The target is dynein light chain, a small protein found across animals, and the binder is a nanobody (VHH) of 118 residues. Every structure and every verdict on binding below is computed, not measured.

Target, dynein light chain: MADEEAGKEGEKKIVHVYPLVKHTDMNEEMRIEAIELSITACEKYSSNYEHAAKIIKENMDKKFGIYWHVVVGEGFGFEVSYETENILYLFFAGNLAIVLWKCS

Starting nanobody: QVQLVEYGGGSVQAGGYLRLSCVASGSISSKTSKGWYRQAPGKERELVASIGVFGTLTYADSVKGRFTISRDNAKNTVYLQMNSLKPEDTAVYYCAARVYGNVIITYWGQGTQVTVSS

Predicted complex (target, then binder):
């Protein structure tokens, strides 16, 4: 994750994008772990969204049971059926969207 | 409000070691993850190591096996032990804390210079 606090006063618009959770119905512990996992995977594999998604899915499967699905990308819409309390939709680093859901 | 101060930076020769520490002041939630990032001149800031709210460790591939992140929650301190340092590790190292409240806020330290000469 890049923190681009540029300039000082005369200030250009620098948008520091902290993670923005658009929607989730996960309980608190699951939410925190899923967010950490998502952000860390995208930071580690910032040039390969497919690999980041694979790492997120594999770790969610290990921690919270199988049948997780993950999309990482920019500029998409989505609509999915999912098991209640098992969805997370967040934005990270500007326009990067990350969606995780569980559905067998 | 959280403030982070890094200690322990400096210059060493290749093969040497350094230990960085980062002390947090202010009210810190137990729901806080911590990490170390670095930025070399002309490059983007990159994740070096992190420790999650519940203890999950992550390391950049380039430092795995050489660097160790740890924490002391009683002292609100996170550490980075850096062994077998290489010139490529030269960078400003930043401590970060990510607080998981209603909004997720990342706090950054000012950074500490690490210089590894060959």
């Amino acid at each position: 994750m890049a923190d681009e606090e540029a300039g000082k006063e005369g200030e250009k618009k620098i948008v520091h994008v902290y993670p923005l959770v658009k929607h989730t119905d996960m309980n608190e512990e699951m939410r925190i772990e899923a967010i950490e996992l998502s952000i860390t995977a995208c930071e580690k594999y910032s040039s390969n969204y497919e690999h980041a998604a694979k790492i997120i899915k594999e770790n969610m499967d290990k921690k919270f049971g199988i049948y997780w699905h993950v999309v990482v990308g920019e500029g998409f819409g989505f609509e999915v059926s999912y098991e209640t309390e098992n969805i997370l939709y967040l934005f990270f680093a500007g326009n990067l969207a990350i969606v995780l859901w569980k559905c067998s | 409000q959280v403030q982070l101060v890094e200690y322990g930076g400096g210059s060493v020769q290749a093969g040497g070691y350094l230990r960085l520490s980062c002390v947090a002041s202010g009210s810190i939630s137990s729901k806080t993850s911590k990490g170390w990032y670095r930025q070399a001149p002309g490059k983007e800031r990159e994740l070096v190591a992190s420790i999650g709210v519940f203890g999950t460790l992550t390391y950049a591939d380039s430092v795995k096996g050489r660097f160790t992140i740890s924490r002391d929650n009683a002292k609100n301190t996170v550490y980075l032990q850096m062994n077998s340092l290489k010139p490529e590790d030269t960078a400003v190292y930043y401590c970060a804390a990510r607080v998981y409240g209603n909004v997720i806020i990342t706090y950054w330290g000012q950074g500490t210079q690490v210089t590894v000469s060959s």

Residues are numbered sequentially along each chain, so the nanobody numbers may differ from standard antibody schemes.

In its modelled pose, the starting design lay across target helices rich in glutamate but dotted with isoleucines. From CDR2, V53 and F54 rested against the target's I32 and its acidic neighbours, while T56 hydrogen-bonded to the target's K63. From CDR3, Y100 covered the target's I32, I35 and E36, I104 met P19 and I35, and R98 formed a salt bridge with E43. CDR1 added K31, paired with the target's E28. At the edge, the binder's D61 formed a salt bridge with the target's K44, while its K64 sat near that same lysine, an unhelpful pairing of like charges.

## Mutant 1

This mutant carried V to T at position 99, Y to I at position 100 and I to V at position 104, all in CDR3. Together they were predicted to be neutral, so the starting design remained the parent sequence. I100 kept the contacts of Y100 with the target's I32, I35 and E36, probably because both side chains offer a greasy surface. V104 stayed against P19, exchanged I35 for I39 and gained a backbone hydrogen bond to P19. Residue 99 did not touch the target in either version.

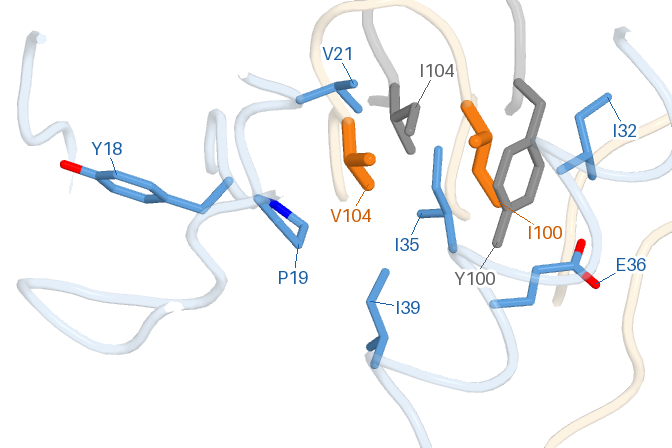
Y to I at position 100 and I to V at position 104, near the target's I32, I35, E36 and P19; old side chains are gray, new ones orange and target residues blue. Throughout, dashed lines are the polar contacts of just the one model drawn; the text goes by what most predictions agree on, which may be fewer bonds.

## Mutant 2

The replacements were G to T at position 52, Y to R at position 59 and I to V at position 104. The mutant was expected to be a stronger binder than the parent sequence, and it became the new parent. G52 had hardly met the target; T52 hydrogen-bonded to E33 and rested against E33 and E36, a plausible gain for a small polar side chain beside acids. R59 kept the hydrogen bond that Y59 had made through its backbone to the target's K44. V104 gave up I35 but gained a backbone hydrogen bond to P19. The whole pose also moved, so the credit cannot be divided.

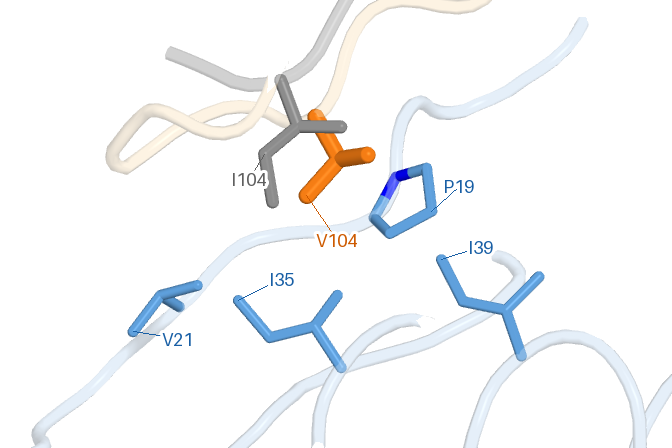
I to V at position 104, beside the target's P19, I35 and I39.

## Mutant 3

Here F became Y at position 54, R became Y at position 59, and Y became V at position 100. The prediction was neutral, and the parent sequence stayed as it was. Y54 still lay against the target's E29 and E33, adding I32 but losing F64, K63 packing and one of two backbone hydrogen bonds. V100 held on to I32, I35 and E36 but lost the hydrogen bond Y100 had made to E36. Shape and greasiness may matter more than that bond at position 100. Y59 kept the backbone bond to K44.

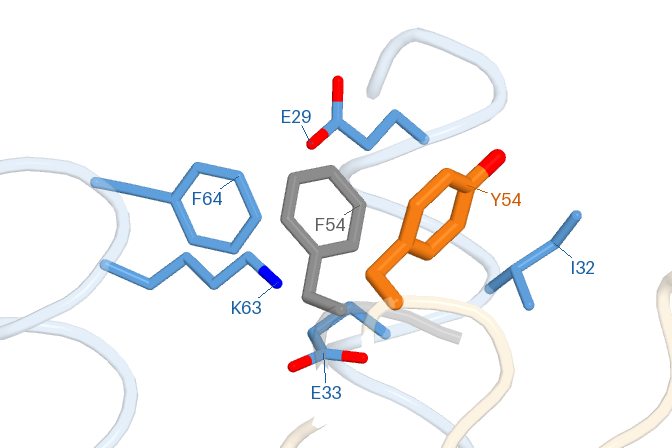
F to Y at position 54, near the target's E29, I32, E33, K63 and F64.

## Mutant 4

This set was S to A at position 33, F to Y at position 54 and R to Y at position 59. Affinity was expected to be essentially unchanged, so the parent sequence was retained. A33 touched the target's E36 just as S33 had, which suggests that the serine hydroxyl contributed little. Y54 again exchanged F64 for I32 and kept its backbone hydrogen bond to K63 but not the one to E33. Y59 once more held K44 through its backbone.

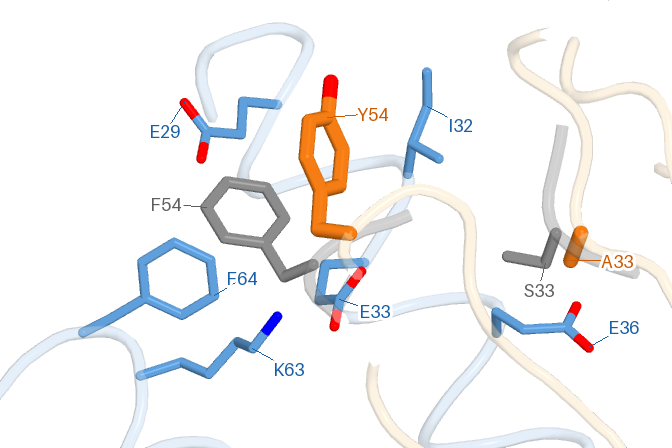
S to A at position 33 and F to Y at position 54, near the target's E29, I32, E33 and E36.

## Mutant 5

Three replacements arrived together: F to W at position 54, G to L at position 55 and R to Y at position 98. They were predicted to be strongly deleterious, and the parent sequence was kept. The model could not place this mutant reliably, so its new contacts cannot be read. In the parent, R98 had formed salt bridges with the target's E36 and E43; tyrosine has no positive charge to replace them, which may be part of the problem. The two larger CDR2 side chains could equally be to blame.

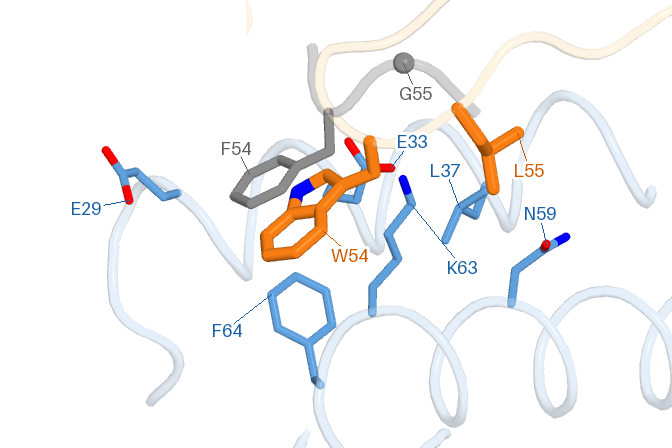
F to W at position 54 and G to L at position 55, laid onto the parent's pose near the target's E29, E33, K63 and F64.

## Mutant 6

The changes were S to A at position 33, V to T at position 53, F to Y at position 54 and Y to V at position 100. This combination was predicted to be beneficial and became the new parent sequence. T53 kept V53's contact with the target's I32 and added hydrogen bonds to E36 through both side chain and backbone. Y54 retained backbone bonds to E33 and K63, and V100 kept its greasy contacts. R98 lost its salt bridge to E36 but held E43. The other three replacements had appeared in neutral mutants, so T53 is a likely contributor, though never tested alone.

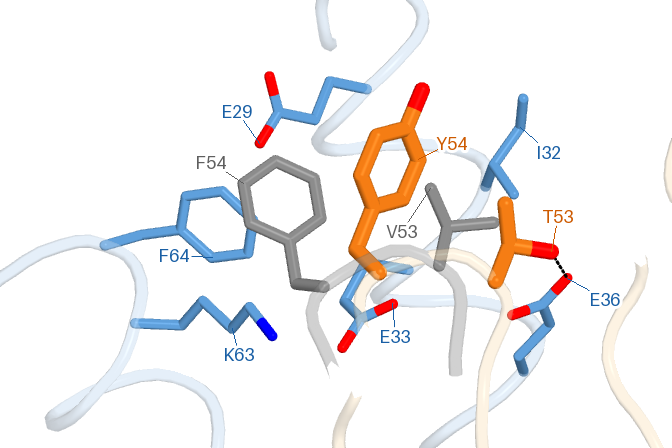
V to T at position 53 and F to Y at position 54, near the target's I32, E33, E36 and K63.

## Mutant 7

Next came Y to W at position 54, T to D at position 56 and R to S at position 98. The mutant was expected to be a far weaker binder, and the parent sequence did not change. Again, no reliable pose emerged. T56 had been hydrogen-bonded to the target's E33 and K63, and R98 had been paired with E43. Aspartate brings a negative charge towards E33 while serine removes a positive one near E43, so poorer charge matching is a reasonable suspicion, but no single replacement can be blamed.

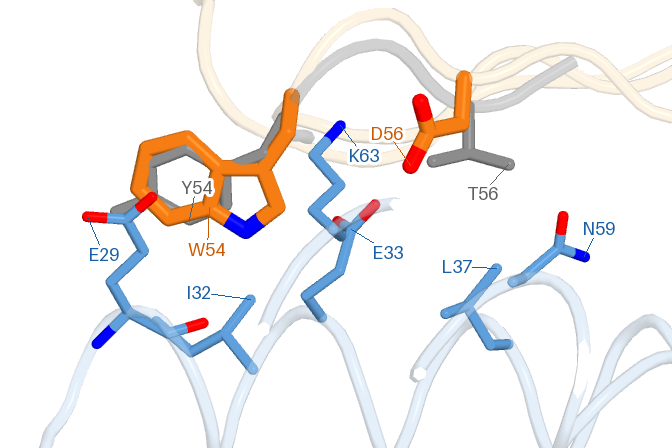
Y to W at position 54 and T to D at position 56, laid onto the parent's pose near the target's E29, I32, E33 and K63.

## Mutant 8

This mutant combined K to R at position 34, R to Y at position 59 and N to P at position 102. It was predicted to be beneficial and replaced the parent sequence. Positions 34 and 102 had no lasting contact with the target before or after, and Y59 made the same backbone hydrogen bond to K44 as R59. Elsewhere, the pose moved, K31 regained its salt bridge with the target's E28, and V104 lost I39. These contacts do not clearly explain the gain.

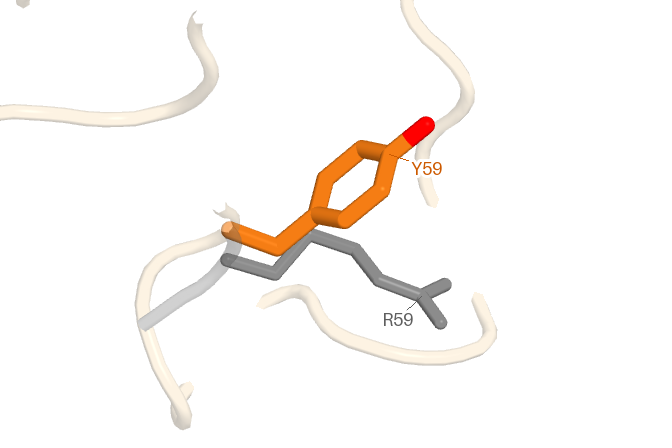
R to Y at position 59, with no target residue close enough to be drawn.

## Mutant 9

T became S at position 53, T became N at position 56, and V became T at position 103. The mutant was expected to reduce affinity, so the parent sequence stood. S53 preserved both hydrogen bonds to the target's E36 but lost contact with I32, as might follow from losing threonine's methyl group. N56 kept L37 but lost N59 and the hydrogen bonds to E33 and K63. Position 103 touched nothing on the target in either form.

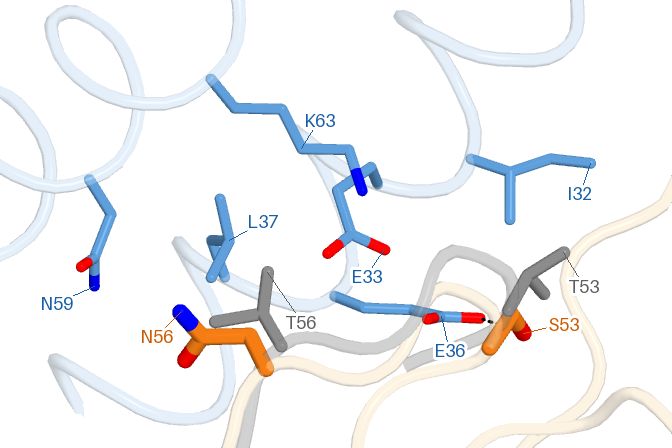
T to S at position 53 and T to N at position 56, near the target's I32, E33, E36 and K63.

## Mutant 10

The replacements were T to G at position 52, T to V at position 53 and V to I at position 100. They were predicted to be deleterious together, leaving the parent sequence in place. G52 has no side chain to reach the target's E33, and that hydrogen bond vanished along with most of the local packing. V53 still met I32 but lost its side-chain bond to E36. I100 kept every contact of V100. The pose moved too, and Y54 lost both backbone hydrogen bonds.

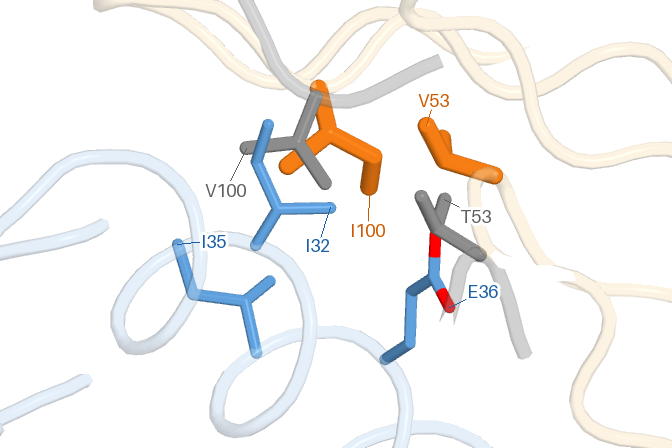
T to V at position 53 and V to I at position 100, near the target's I32, I35 and E36.

## Mutant 11

This trial joined T to R at position 52, Y to G at position 59 and V to I at position 100. A much weaker binder was expected, and the parent sequence was kept. On paper, R52 looked well suited: it formed a salt bridge with the target's E33 and still lay against E36 and L37. G59 kept the backbone bond to K44, and I100 matched V100. Yet the pose moved, and K31 lost E28. Arginine's extra bulk may have disturbed the fit, though the contacts do not account for so large a drop.

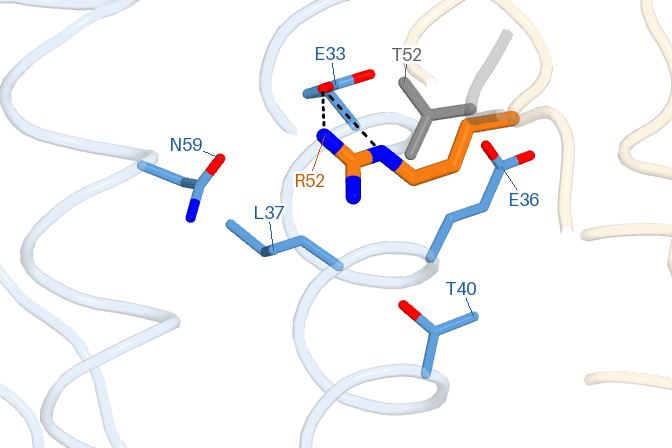
T to R at position 52, near the target's E33, E36 and L37.

## Mutant 12

Here A became K at position 33, T became Y at position 53, and R became H at position 98. The mutant was predicted to be severely deleterious, and the parent sequence was unchanged. No trustworthy arrangement was found for it. Previously, A33 had rested against the target's E36, T53 had bonded to E36 and touched I32, and R98 had paired with E43. Large side chains at the two tightly placed positions, 33 and 53, may have been hard to accommodate, but the loss of R98 is confounded with them.

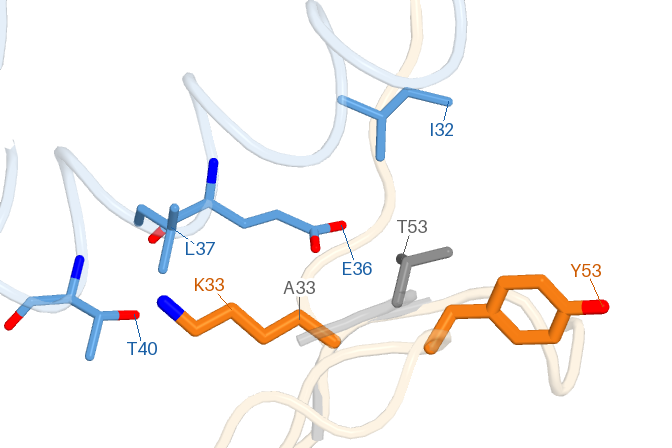
A to K at position 33 and T to Y at position 53, laid onto the parent's pose near the target's I32, E36 and L37.

## Mutant 13

The set was K to Y at position 31, T to V at position 53 and V to K at position 100. It was expected to be a weaker binder, and the parent sequence was retained. Y31 lost the salt bridge to the target's E28, while K100 formed a new one with that same residue. In exchange, K100 gave up I32, I35 and E36, a poor trade if this patch favors greasy side chains. V53 kept I32 but lost both hydrogen bonds to E36.

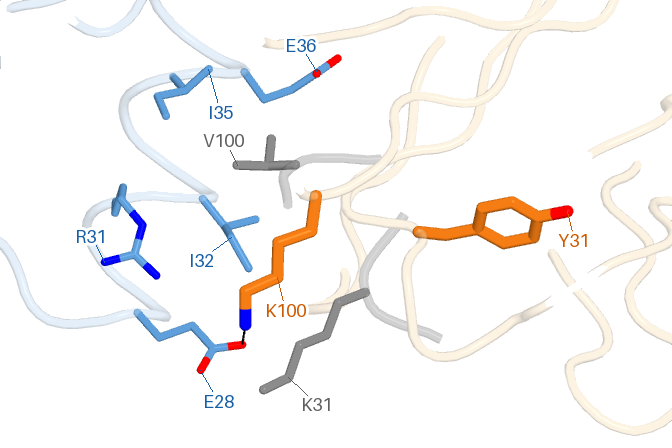
K to Y at position 31 and V to K at position 100, near the target's E28, I32, I35 and E36.

## Mutant 14

K was replaced by R at position 31, A by G at position 33, and V by I at position 104. The result was predicted to be neutral, with the parent sequence kept. R31 no longer held the target's E28, and G33 made only slight contact with E36. I104 stayed on P19 and added I35, as a slightly larger aliphatic side chain might. That gain may have offset the losses.

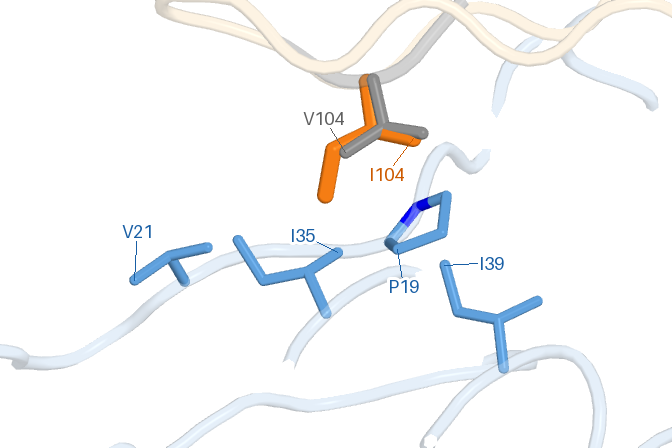
V to I at position 104, near the target's P19, I35 and I39.

## Mutant 15

The replacements were S to F at position 50, V to Y at position 104 and T to Q at position 106. Their combined effect was predicted to be deleterious, and the parent sequence remained. F50 now lay against the target's T40, and Y104 reached Y18 and I39 as well as P19. Q106 made no lasting contact. Meanwhile the pose moved, and K31, A33 and T52 lost their contacts with E28, E36 and L37, respectively. The added aromatic bulk may have cost more fit than it gained in surface.

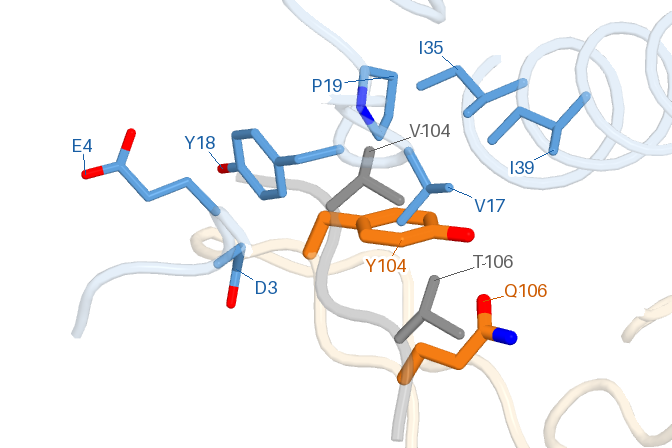
V to Y at position 104 and T to Q at position 106, near the target's E4, Y18, P19 and I39.

## Mutant 16

Four replacements were combined: T to R at position 52, Y to H at position 54, V to Y at position 100 and V to W at position 103. Affinity was expected to fall sharply, so the parent sequence stayed. R52 again formed a salt bridge with the target's E33. H54, however, lost E29, I32 and both backbone hydrogen bonds, perhaps because its smaller, more polar ring covers this surface less well. Y100 kept I35 and E36 but not I32, and W103 touched nothing on the target.

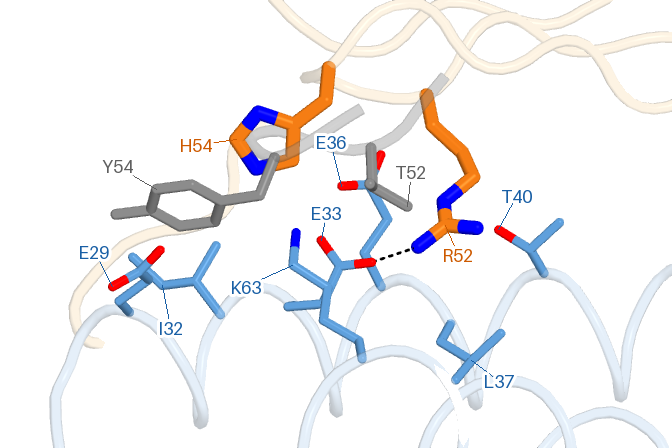
T to R at position 52 and Y to H at position 54, near the target's E29, I32, E33, E36 and K63.

## Mutant 17

The last mutant had A to H at position 33, T to R at position 56 and T to N at position 106. It was predicted to be strongly deleterious and was not carried forward. H33 still met the target's E36, and R56 gained a salt bridge with E33 and a hydrogen bond to N59. But R56 lost the hydrogen bond to K63, T52 lost E33, and K31 lost E28. The bulkier side chains may have pushed neighbouring contacts out of place.

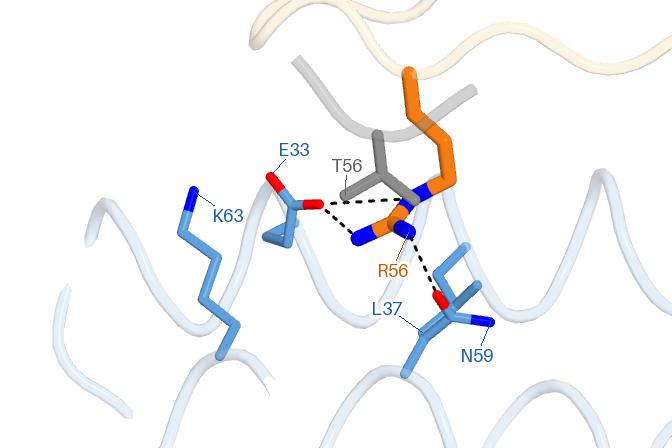
T to R at position 56, near the target's E33, L37, N59 and K63.

## The best design and its lessons

The best design overall was mutant 8, predicted to be a far stronger binder than the starting design, with a confidently modelled interface.

Final nanobody: QVQLVEYGGGSVQAGGYLRLSCVASGSISSKTARGWYRQAPGKERELVASITTYGTLTYADSVKGRFTISRDNAKNTVYLQMNSLKPEDTAVYYCAARVVGPVVITYWGQGTQVTVSS

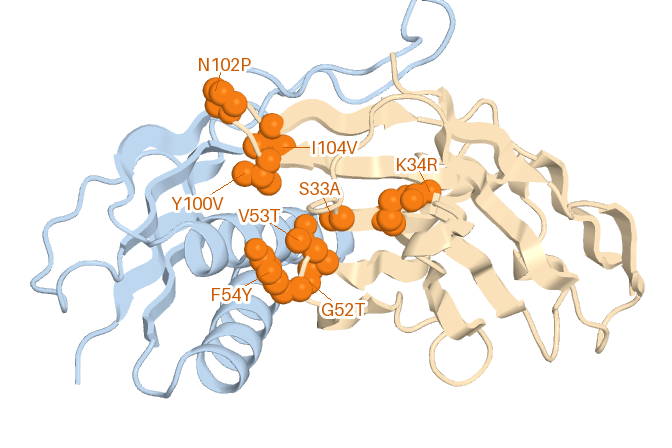
The whole final complex, with the target in pale blue, the binder in pale orange and the side chains that differ from the start as orange spheres.

This target presents glutamates around a greasy strip, and the predictions favor a binder that serves both. Most lessons remain tentative because replacements were tested in groups.

CDR2 carries much of the interface. At positions 52 and 53, the predictions favor threonine, small enough to fit and able to hydrogen-bond to the target's E33 and E36. Mutants with glycine or arginine at 52, or serine, valine or tyrosine at 53, fared worse than a threonine-bearing parent. Position 54 suits phenylalanine or tyrosine; mutants with tryptophan or histidine did badly. Threonine also looks best at 56, where asparagine, aspartate and arginine all appeared in weaker mutants.

In CDR3, position 100 wants a greasy side chain over I32 and I35: valine, isoleucine and tyrosine all appeared in neutral or better mutants, whereas lysine gave up that surface. Position 104 accepts valine or isoleucine against P19. R98 is worth keeping for its salt bridge with E43, since every mutant lacking it was strongly disfavored, though never by that change alone.

Position 33 should stay small: serine, alanine and glycine were tolerated, while lysine and histidine came with large predicted losses. At 59, tyrosine and arginine hold K44 equally through the backbone. K31's bond to E28 seems dispensable.

Above all, the predictions warn against judging a replacement by one new contact. Arginine at 52 or 56 gained a salt bridge with E33, yet every mutant carrying one was expected to bind far more weakly.